# Nanobody substitutions against Acinetobacter PrtN

The target is the pyocin activator protein PrtN from Acinetobacter: MLTDLTTSDYLFLKYRSVHIKLEDVVKEYYPNLNKENMLTRARQQRFPFTCFRIDESQKGAFFVNLHELAEVIDDIYRIQYSIFQNKVQKAIKAS

The starting nanobody, numbered sequentially along its chain, is: QVQLQESGGGLVQPGGSLRLSCAASGTDLRDTKTGWYRQAPGKERELVASISKFDIINYAESVEGRFTISRDNVKNTLYLQMNSLKPEDTAMYYCRDGLTGSWGQGTQVTVSS

Predicted starting complex, target first:
Amino acid sequence: MLTDLTTSDYLFLKYRSVHIKLEDVVKEYYPNLNKENMLTRARQQRFPFTCFRIDESQKGAFFVNLHELAEVIDDIYRIQYSIFQNKVQKAIKAS
Amino acid sequence: QVQLQESGGGLVQPGGSLRLSCAASGTDLRDTKTGWYRQAPGKERELVASISKFDIINYAESVEGRFTISRDNVKNTLYLQMNSLKPEDTAMYYCRDGLTGSWGQGTQVTVSS
């Protein structure tokens, strides 16, 4: 019964960690975000996922939890799909 | 459509307390990372406190120990209890839905002697 991969399973296969460096997440999902703006957004907790440091220093790297990231990705998809479906239904009724 | 309505701001003396509320509609606060931000005149909007869907809380250093963020899932409302208020806490306070990036209209807090 392990024939289906969840988003968490896929992310683990890709990143091989339960806590992923924020830089790696941003490189993939926010490719136009430069490092300075990434760090500012992380410090301001303006990502949809929690950014935290393991090293207490202000120079420590930020990390993201794999399971929270997976839920955020799935939540974004569900929201965008609902918006898309509403546009399709309106277009069908207008035709 | 996500709508966020802040309330509870006002004029208060230093050392006083206020409780801000953010009523949400079009989103369930249990399902989103949310937070309070503030913007003083001439300054950038800055984090005050955030709470994730897993109840992970972050405070700005300048307010830690004085402010408390909380969420009422029955009322779908985010709160900020502000104690020991200082003049530097004077700002417009906004709540934010972290998943959509939506902002409320803000509530003014003024701390003056």
């Amino acid at each position: 019964m392990l024939t289906d991969l969840t988003t968490s399973d896929y992310l683990f296969l890709k990143y091989r960690s339960v806590h992923i460096k924020l830089e790696d997440v941003v490189k993939e999902y926010y490719p136009n975000l430069n490092k300075e703006n990434m760090l500012t957004r992380a410090r301001q907790q303006r990502f949809p996922f929690t950014c935290f440091r393991i090293d207490e220093s202000q120079k420590g790297a930020f990390f993201v939890n794999l399971h929270e990231l997976a839920e955020v990705i799935d939540d974004i998809y569900r929201i965008q799909y609902s918006i898309f479906q509403n546009k399709v239904q309106k277009a069908i009724k207008a035709s | 459509q996500v709508q966020l309505q802040e309330s509870g701001g006002g004029l208060v003396q230093p050392g006083g307390s206020l409780r801000l509320s953010c009523a949400a509609s079009g989103t369930d606060l249990r399902d989103t990372k949310t937070g309070w931000y503030r913007q003083a005149p001439g300054k950038e909007r800055e984090l005050v406190a955030s709470i994730s869907k897993f109840d992970i809380i972050n405070y700005a250093e300048s307010v830690e120990g004085r402010f408390t963020i909380s969420r009422d899932n029955v009322k779908n409302t985010l709160y900020l209890q502000m104690n020991s208020l200082k003049p530097e806490d004077t700002a417009m306070y906004y709540c934010r839905d972290g998943l959509t990036g939506s902002w409320g209209q803000g509530t003014q807090v003024t701390v003056s002697s």

All structures and binding effects described here are computed, not measured.

## CDR3 and the target's Q45–P48 loop

Binder G98, in CDR3, only grazes target P48. Which is predicted to bind more strongly, G98D or the starting sequence?

Prediction: The mutant appears stronger and becomes the parent sequence. D98 lightly brushes target Q45 through P48, while binder K33 gains contact with target T50 but loses a hydrogen bond. These small shifts do not clearly explain the gain.

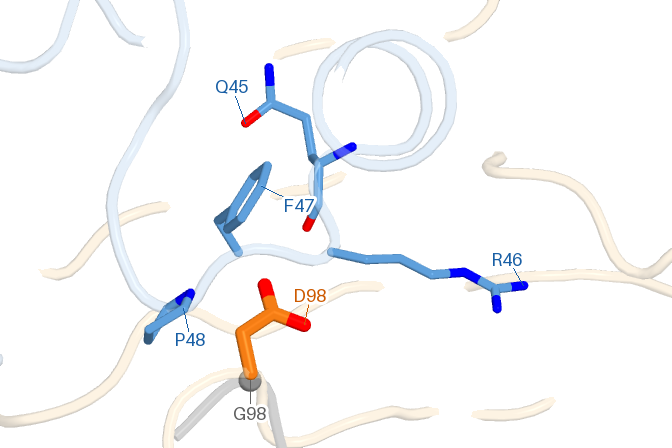
G98D beside target Q45–P48, with the old side chain gray, the new one orange and target residues blue. Only one of the repeated predictions is pictured each time, with dashes for its possible hydrogen bonds; the description keeps to bonds found in a majority of the models.

Binder N58 (CDR2) rests against target Q45, and R96 (CDR3) lies along target R46, hydrogen-bonding to its backbone. Is the target expected to be bound less tightly after N58D/R96L?

Prediction: Yes, far less tightly, so the parent stays. No reliable bound arrangement emerges. Leucine cannot make arginine's side-chain hydrogen bond, and aspartate adds a charge beside Q45; either could be responsible.

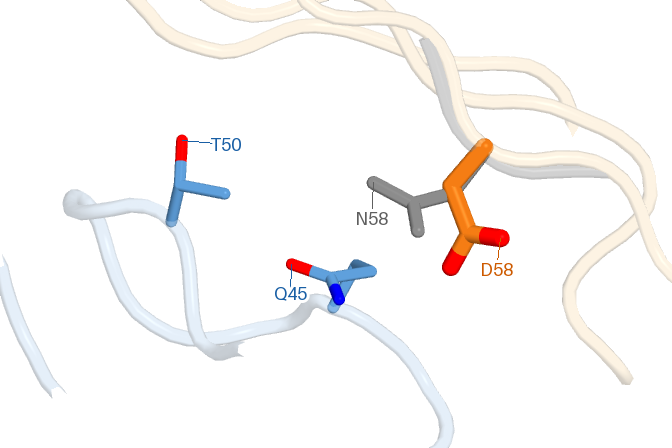
N58D overlaid on the parent's pose, near target Q45 and T50.

## CDR1 and CDR2 between loop and helix

Binder K33 (CDR1) hydrogen-bonds to target Q45 and F47 and touches F49 and T50, while F54 (CDR2) leans on target E68. Suppose K33N/F54N were present. Would predicted binding be poorer?

Prediction: Yes, much poorer, and the pair is dropped. The mutant has no dependable binding geometry. Two smaller side chains plausibly leave gaps against both loop and helix.

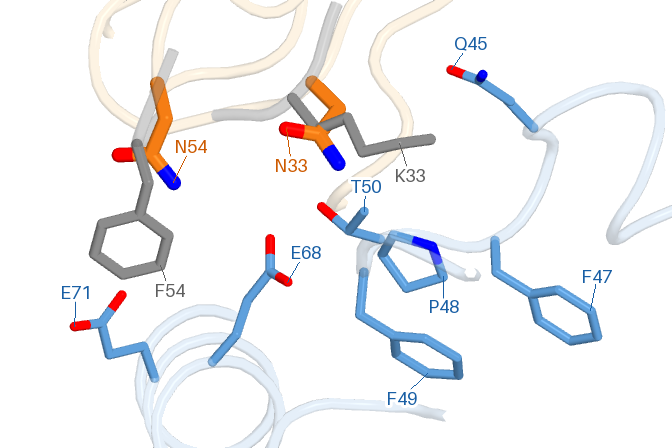
K33N/F54N with target Q45, F47–T50, E68 and E71.

Binder S50 (CDR2) sits against target Q45, and F54 still meets target E68. Would ordering S50W/F54Q be expected to give a better binder?

Prediction: No, a far worse one, so the parent stays. The complex cannot be modelled with confidence. Tryptophan may crowd Q45 and glutamine gives up an aromatic surface, but their effects cannot be separated.

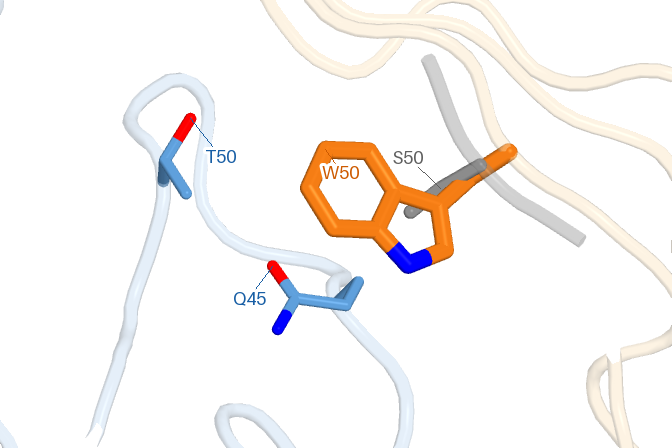
S50W near target Q45 and T50.

Binder K53 (CDR2) forms a salt bridge with E71 on a target helix. How does K53R rank against the parent in predicted binding?

Prediction: The mutant appears stronger and becomes the parent sequence. R53 lies against E71 and pairs with target D75, although binder K33 loses one hydrogen bond to target Q45. Arginine's longer reach and broad charged tip probably suit acidic residues a helical turn apart.

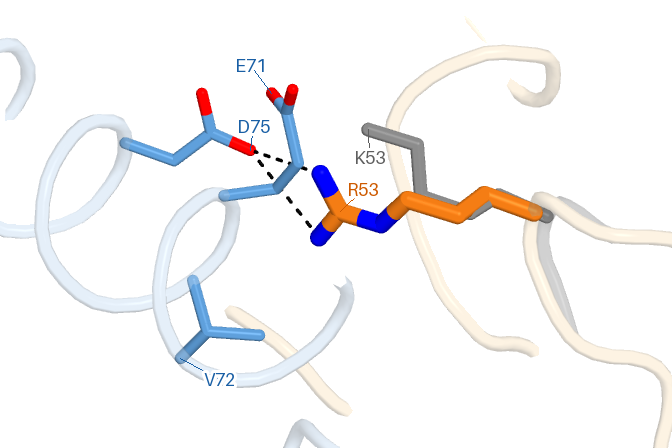
K53R beside target E71, V72 and D75.

Binder K33 hydrogen-bonds to the target backbone at Q45 and F47 and contacts P48–T50, while D98 skims the same loop. Is the target expected to be bound less tightly after K33H/D98N?

Prediction: No, more tightly, and both substitutions enter the parent sequence. H33 loses lysine's hydrogen bonds but still covers target Q45, P48, F49 and T50. N98 hydrogen-bonds to the Q45 backbone and meets target R46, and binder F54 gains target H67. Unlike aspartate, asparagine can donate a hydrogen bond to a carbonyl, which may help, but neither substitution earns the credit alone.

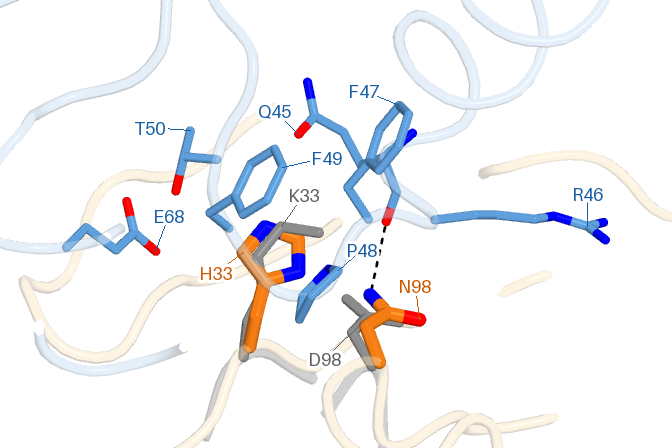
K33H/D98N with target Q45–T50 and E68.

Binder S52 (CDR2) makes glancing contact with target T50 and E68, and L99 (CDR3) nestles against target D75 and I79. With S52R/L99G present, would predicted binding be poorer?

Prediction: Yes, much poorer, so neither is kept. No convincing complex emerges. Arginine may not fit the space serine occupies, and glycine removes a nonpolar contact with the helix.

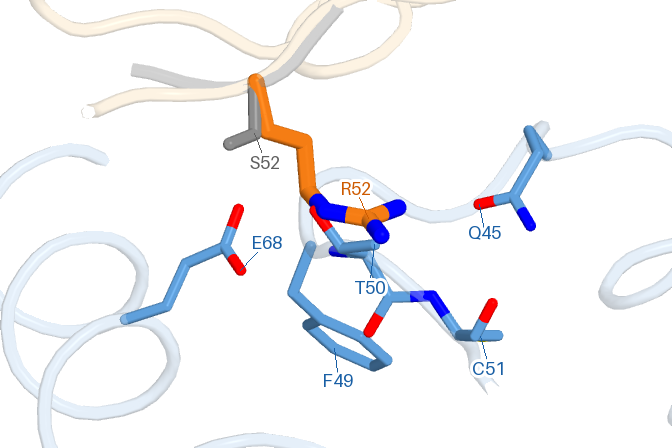
S52R overlaid on the parent's pose, near target Q45, F49–C51 and E68.

## CDR2 and the acidic helix

Binder R53 lies against target E71 and forms a salt bridge with D75. Would ordering R53F be expected to give a better binder?

Prediction: No, a far worse one, and R53 stays. The mutant's placement is uncertain. A rigid, uncharged ring probably fits poorly among these carboxylates and cannot replace the salt bridge.

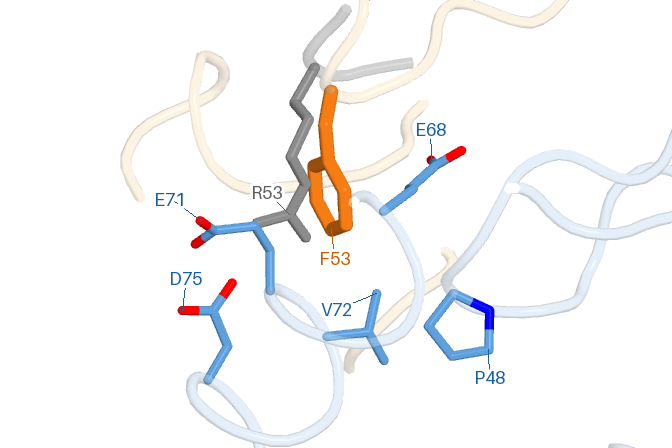
R53F overlaid on the parent's pose, near target E68, E71, V72 and D75.

In CDR2, binder F54 covers target H67 and E68, and I56 touches target T50. Which is predicted to bind more strongly, F54N/I56A or the parent?

Prediction: The parent binds more strongly and is retained. N54 only brushes target E68 and E71, and A56 hardly reaches T50. Binder H33 trades contact with target F49 and T50 for hydrogen bonds to the loop's backbone. The lost nonpolar surface probably outweighs those bonds.

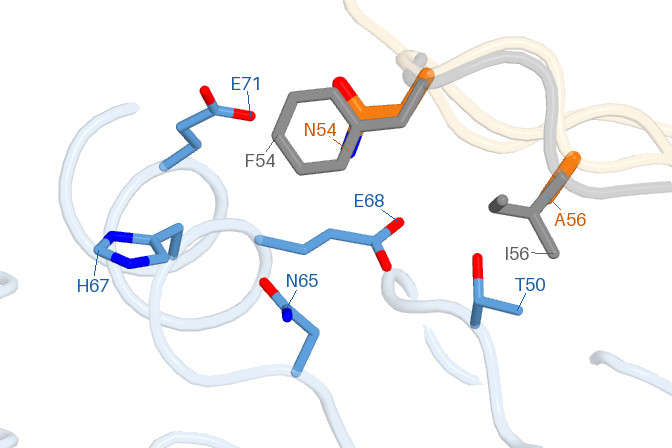
F54N/I56A with target T50, H67, E68 and E71.

Binder D31 (CDR1) grazes target D75, and I56 rests on target T50. Is the target expected to be bound less tightly after D31E/I56V?

Prediction: No, about equally tightly, and the parent stays. E31 remains marginal and V56 still reaches T50, so these conservative substitutions seem to preserve the existing contacts.

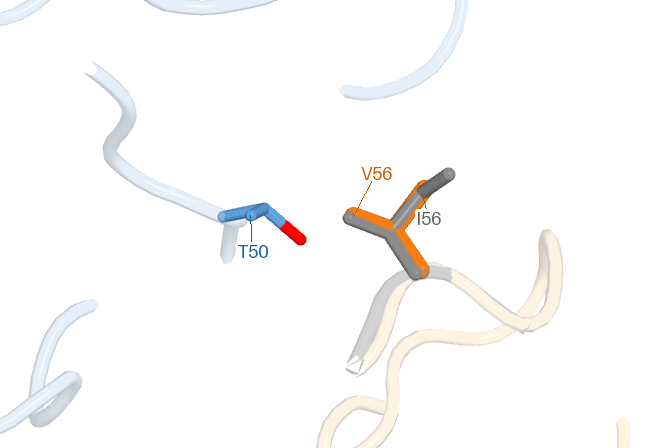
I56V beside target T50.

Binder R53 spans target E71 and D75. Suppose R53L were present. Would predicted binding be poorer?

Prediction: Yes, poorer, so it is not adopted. L53 settles against target E68, E71 and V72, binder S52 gains hydrogen bonds to target T50 and E68, and binder H33 shifts its loop contacts. This new fit apparently repays only part of what arginine provides.

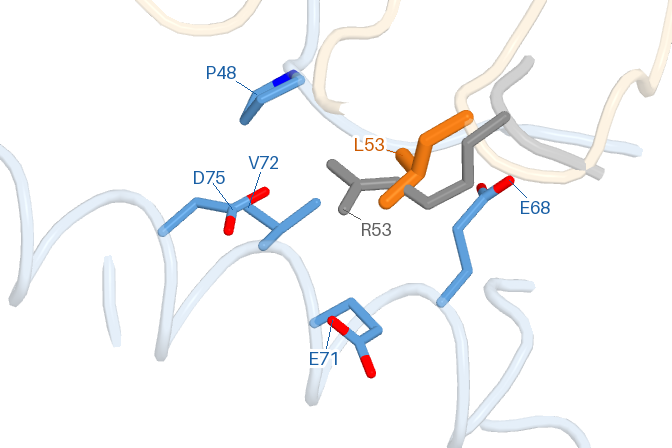
R53L among target P48, E68, E71, V72 and D75.

## Around the target's Q45–T50 loop

Binder S50 abuts target Q45, and L99 contacts target D75 and I79. Would ordering S50Q/L99V be expected to give a better binder?

Prediction: No, a far worse one, and the pair is discarded. Q50 still meets Q45, but V99 touches target P48 instead of the helix. Binder H33 loses target Q45, and binder I56 loses target T50. Crowding at position 50, shorter reach at 99, or both may unsettle the interface.

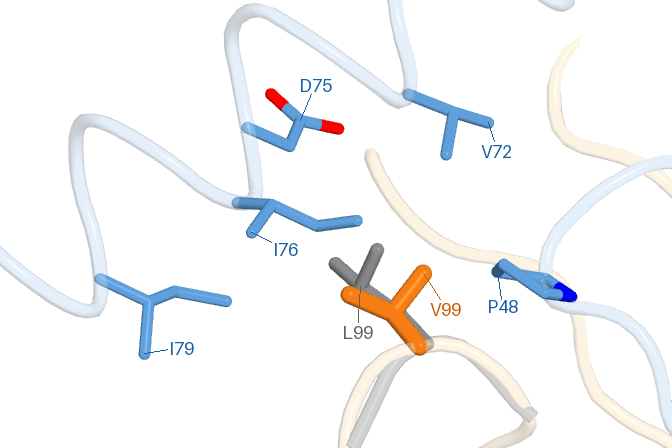
L99V with target P48, V72, D75, I76 and I79.

Binder T32 (CDR1) has no lasting contact with the target. How does T32S rank against the parent in predicted binding?

Prediction: They look equivalent, and T32 stays. S32 also stays clear of the target, which probably explains the tolerance. Neighboring H33 exchanges contact with target T50 for a hydrogen bond to the F47 backbone.

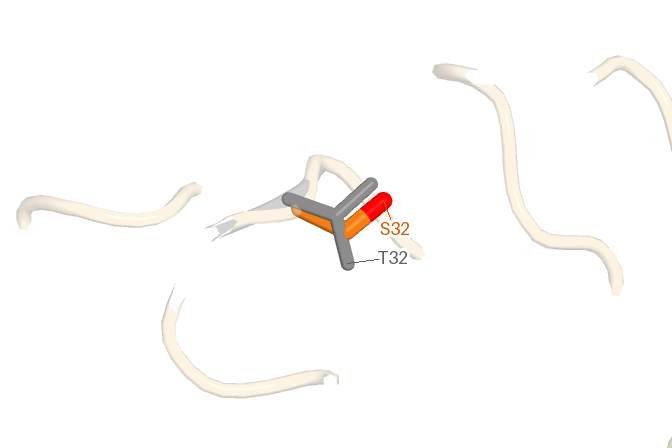
T32S, with no target residue close enough to draw.

Binder H33 covers target Q45, P48, F49 and T50. Is the target expected to be bound less tightly after H33G?

Prediction: Yes, far less tightly, so H33 is kept. G33 makes no stable contact, and extra helix contacts from binder R53 and F54 do not compensate. This single substitution suggests that the loop needs a substantial side chain against it.

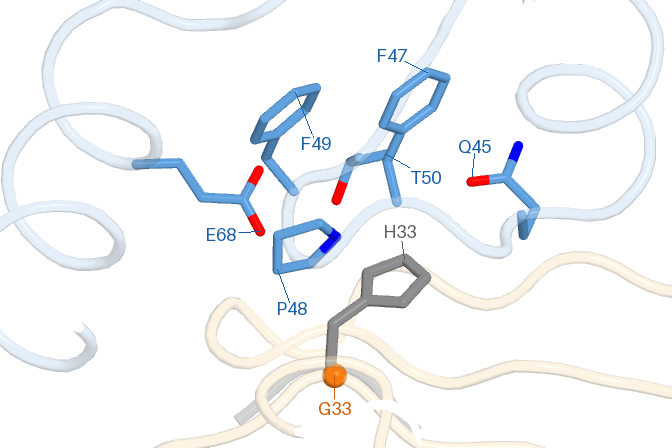
H33G beside target Q45, F47–T50 and E68.

Binder R96 hydrogen-bonds to the backbone of target R46. With R96Q present, would predicted binding be poorer?

Prediction: Yes, poorer, and R96 stays. Q96 touches and hydrogen-bonds to R46, but the bond to that residue's backbone disappears, as does a hydrogen bond from binder framework residue R45. Binder H33 gains bonds to the loop while losing target T50. Arginine's reach to the backbone may matter more than avoiding a nearby like charge.

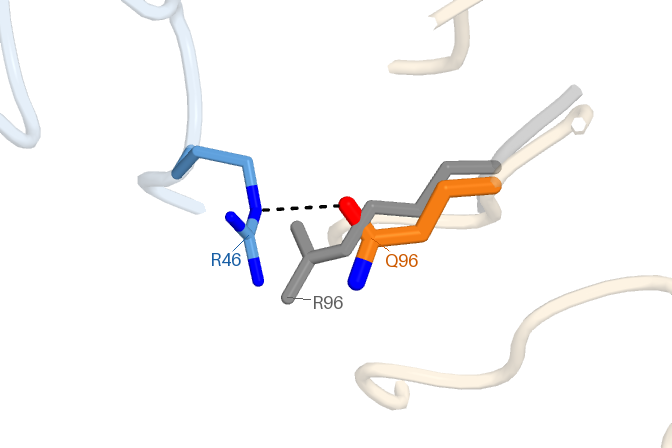
R96Q beside target R46.

## Around target D75

Binder R53 rests on target E71 and pairs with D75. Would ordering the reversion R53K be expected to give a better binder?

Prediction: No, a worse one, so arginine remains. K53 forms salt bridges with both E71 and D75, and binder L99 gains target P48, but binder F54 loses target H67. Charge alone evidently falls short, and arginine's shape probably contributes too.

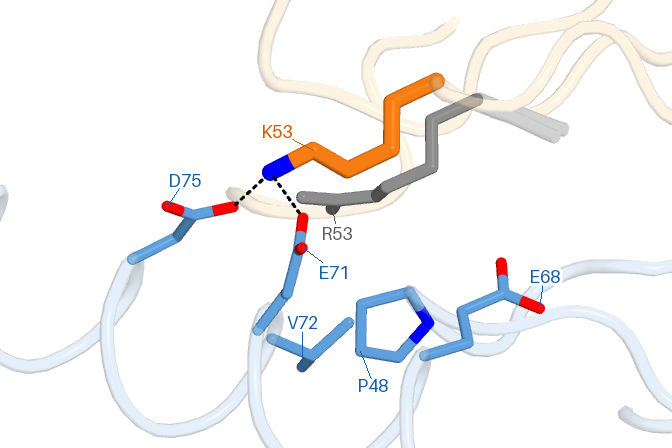
R53K near target E68, E71, V72 and D75.

Binder R53 again starts with its contacts to target E71 and D75. Which is predicted to bind more strongly, R53N or the parent?

Prediction: The parent binds far more strongly and is retained. N53 scarcely reaches target E68 and E71. Short and neutral, it offers neither lysine's charge nor leucine's close packing, which may explain its larger penalty.

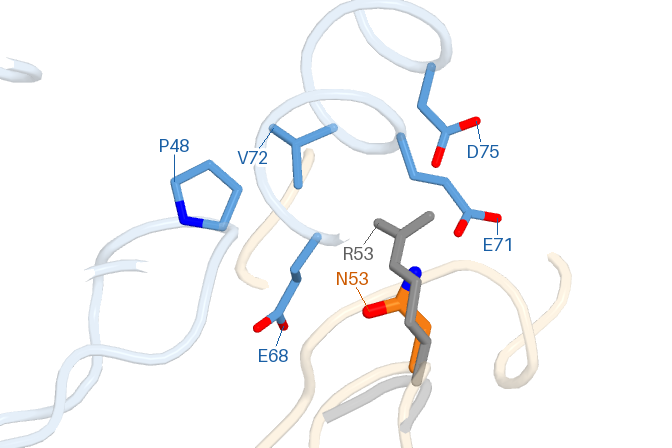
R53N near target E68, E71, V72 and D75.

Binder D31 lightly touches target D75, while D55 (CDR2) has no persistent target contact. Is the target expected to be bound less tightly after D31R/D55G?

Prediction: No, about equally tightly, and the parent stays. R31 forms a salt bridge with D75 but also approaches the positive target R78, so attraction and repulsion may cancel. G55 stays out of contact, and binder F54 gains target E71.

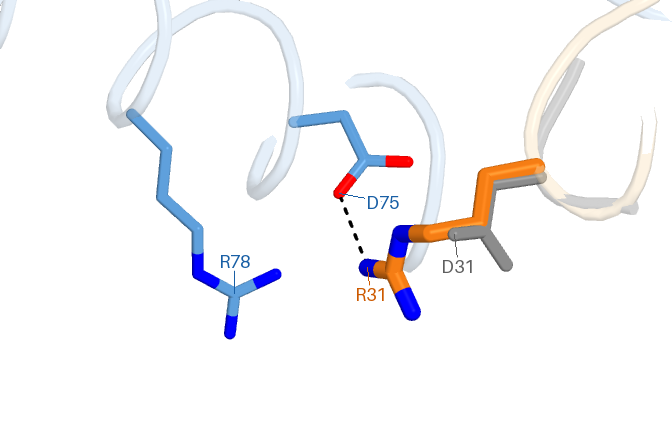
D31R beside target D75 and R78.

## The assembled interface

The best design carries K33H, K53R and G98N, the last reached through G98D. It is predicted to bind far better than the starting nanobody, with moderate confidence in the modelled interface.

Its sequence is: QVQLQESGGGLVQPGGSLRLSCAASGTDLRDTHTGWYRQAPGKERELVASISRFDIINYAESVEGRFTISRDNVKNTLYLQMNSLKPEDTAMYYCRDNLTGSWGQGTQVTVSS

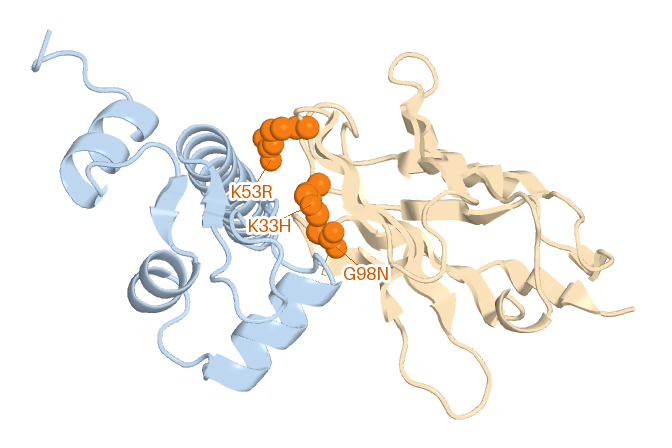
The whole final complex, with the target pale blue, the binder pale orange and side chains that differ from the start as orange spheres.

## What PrtN wants from a binder

Against the target's Q44–T50 stretch, the predictions favor a substantial side chain at binder position 33 and hydrogen bonds to the exposed backbone. H33 paired with N98 does best among the combinations tried, and R96 outperforms glutamine. Framework residues Y37, R45, L47 and W103 also hold this stretch in the model, though none is tested by substitution.

Against the acidic helix, the predictions favor arginine at binder position 53. Lysine and leucine fall short, and phenylalanine and asparagine fall far short. Paired substitutions suggest, less firmly, keeping aromatic F54 against target H67 and E68, a branched nonpolar residue at 56 against target T50, and L99 reaching target D75 and I79.

The predictions argue against glycine at binder position 33 and, tentatively, against enlarging S50 or S52. Binder positions 31, 32 and 55 tolerate the changes tried, but even a new salt bridge from position 31, close to target R78, comes with no predicted gain.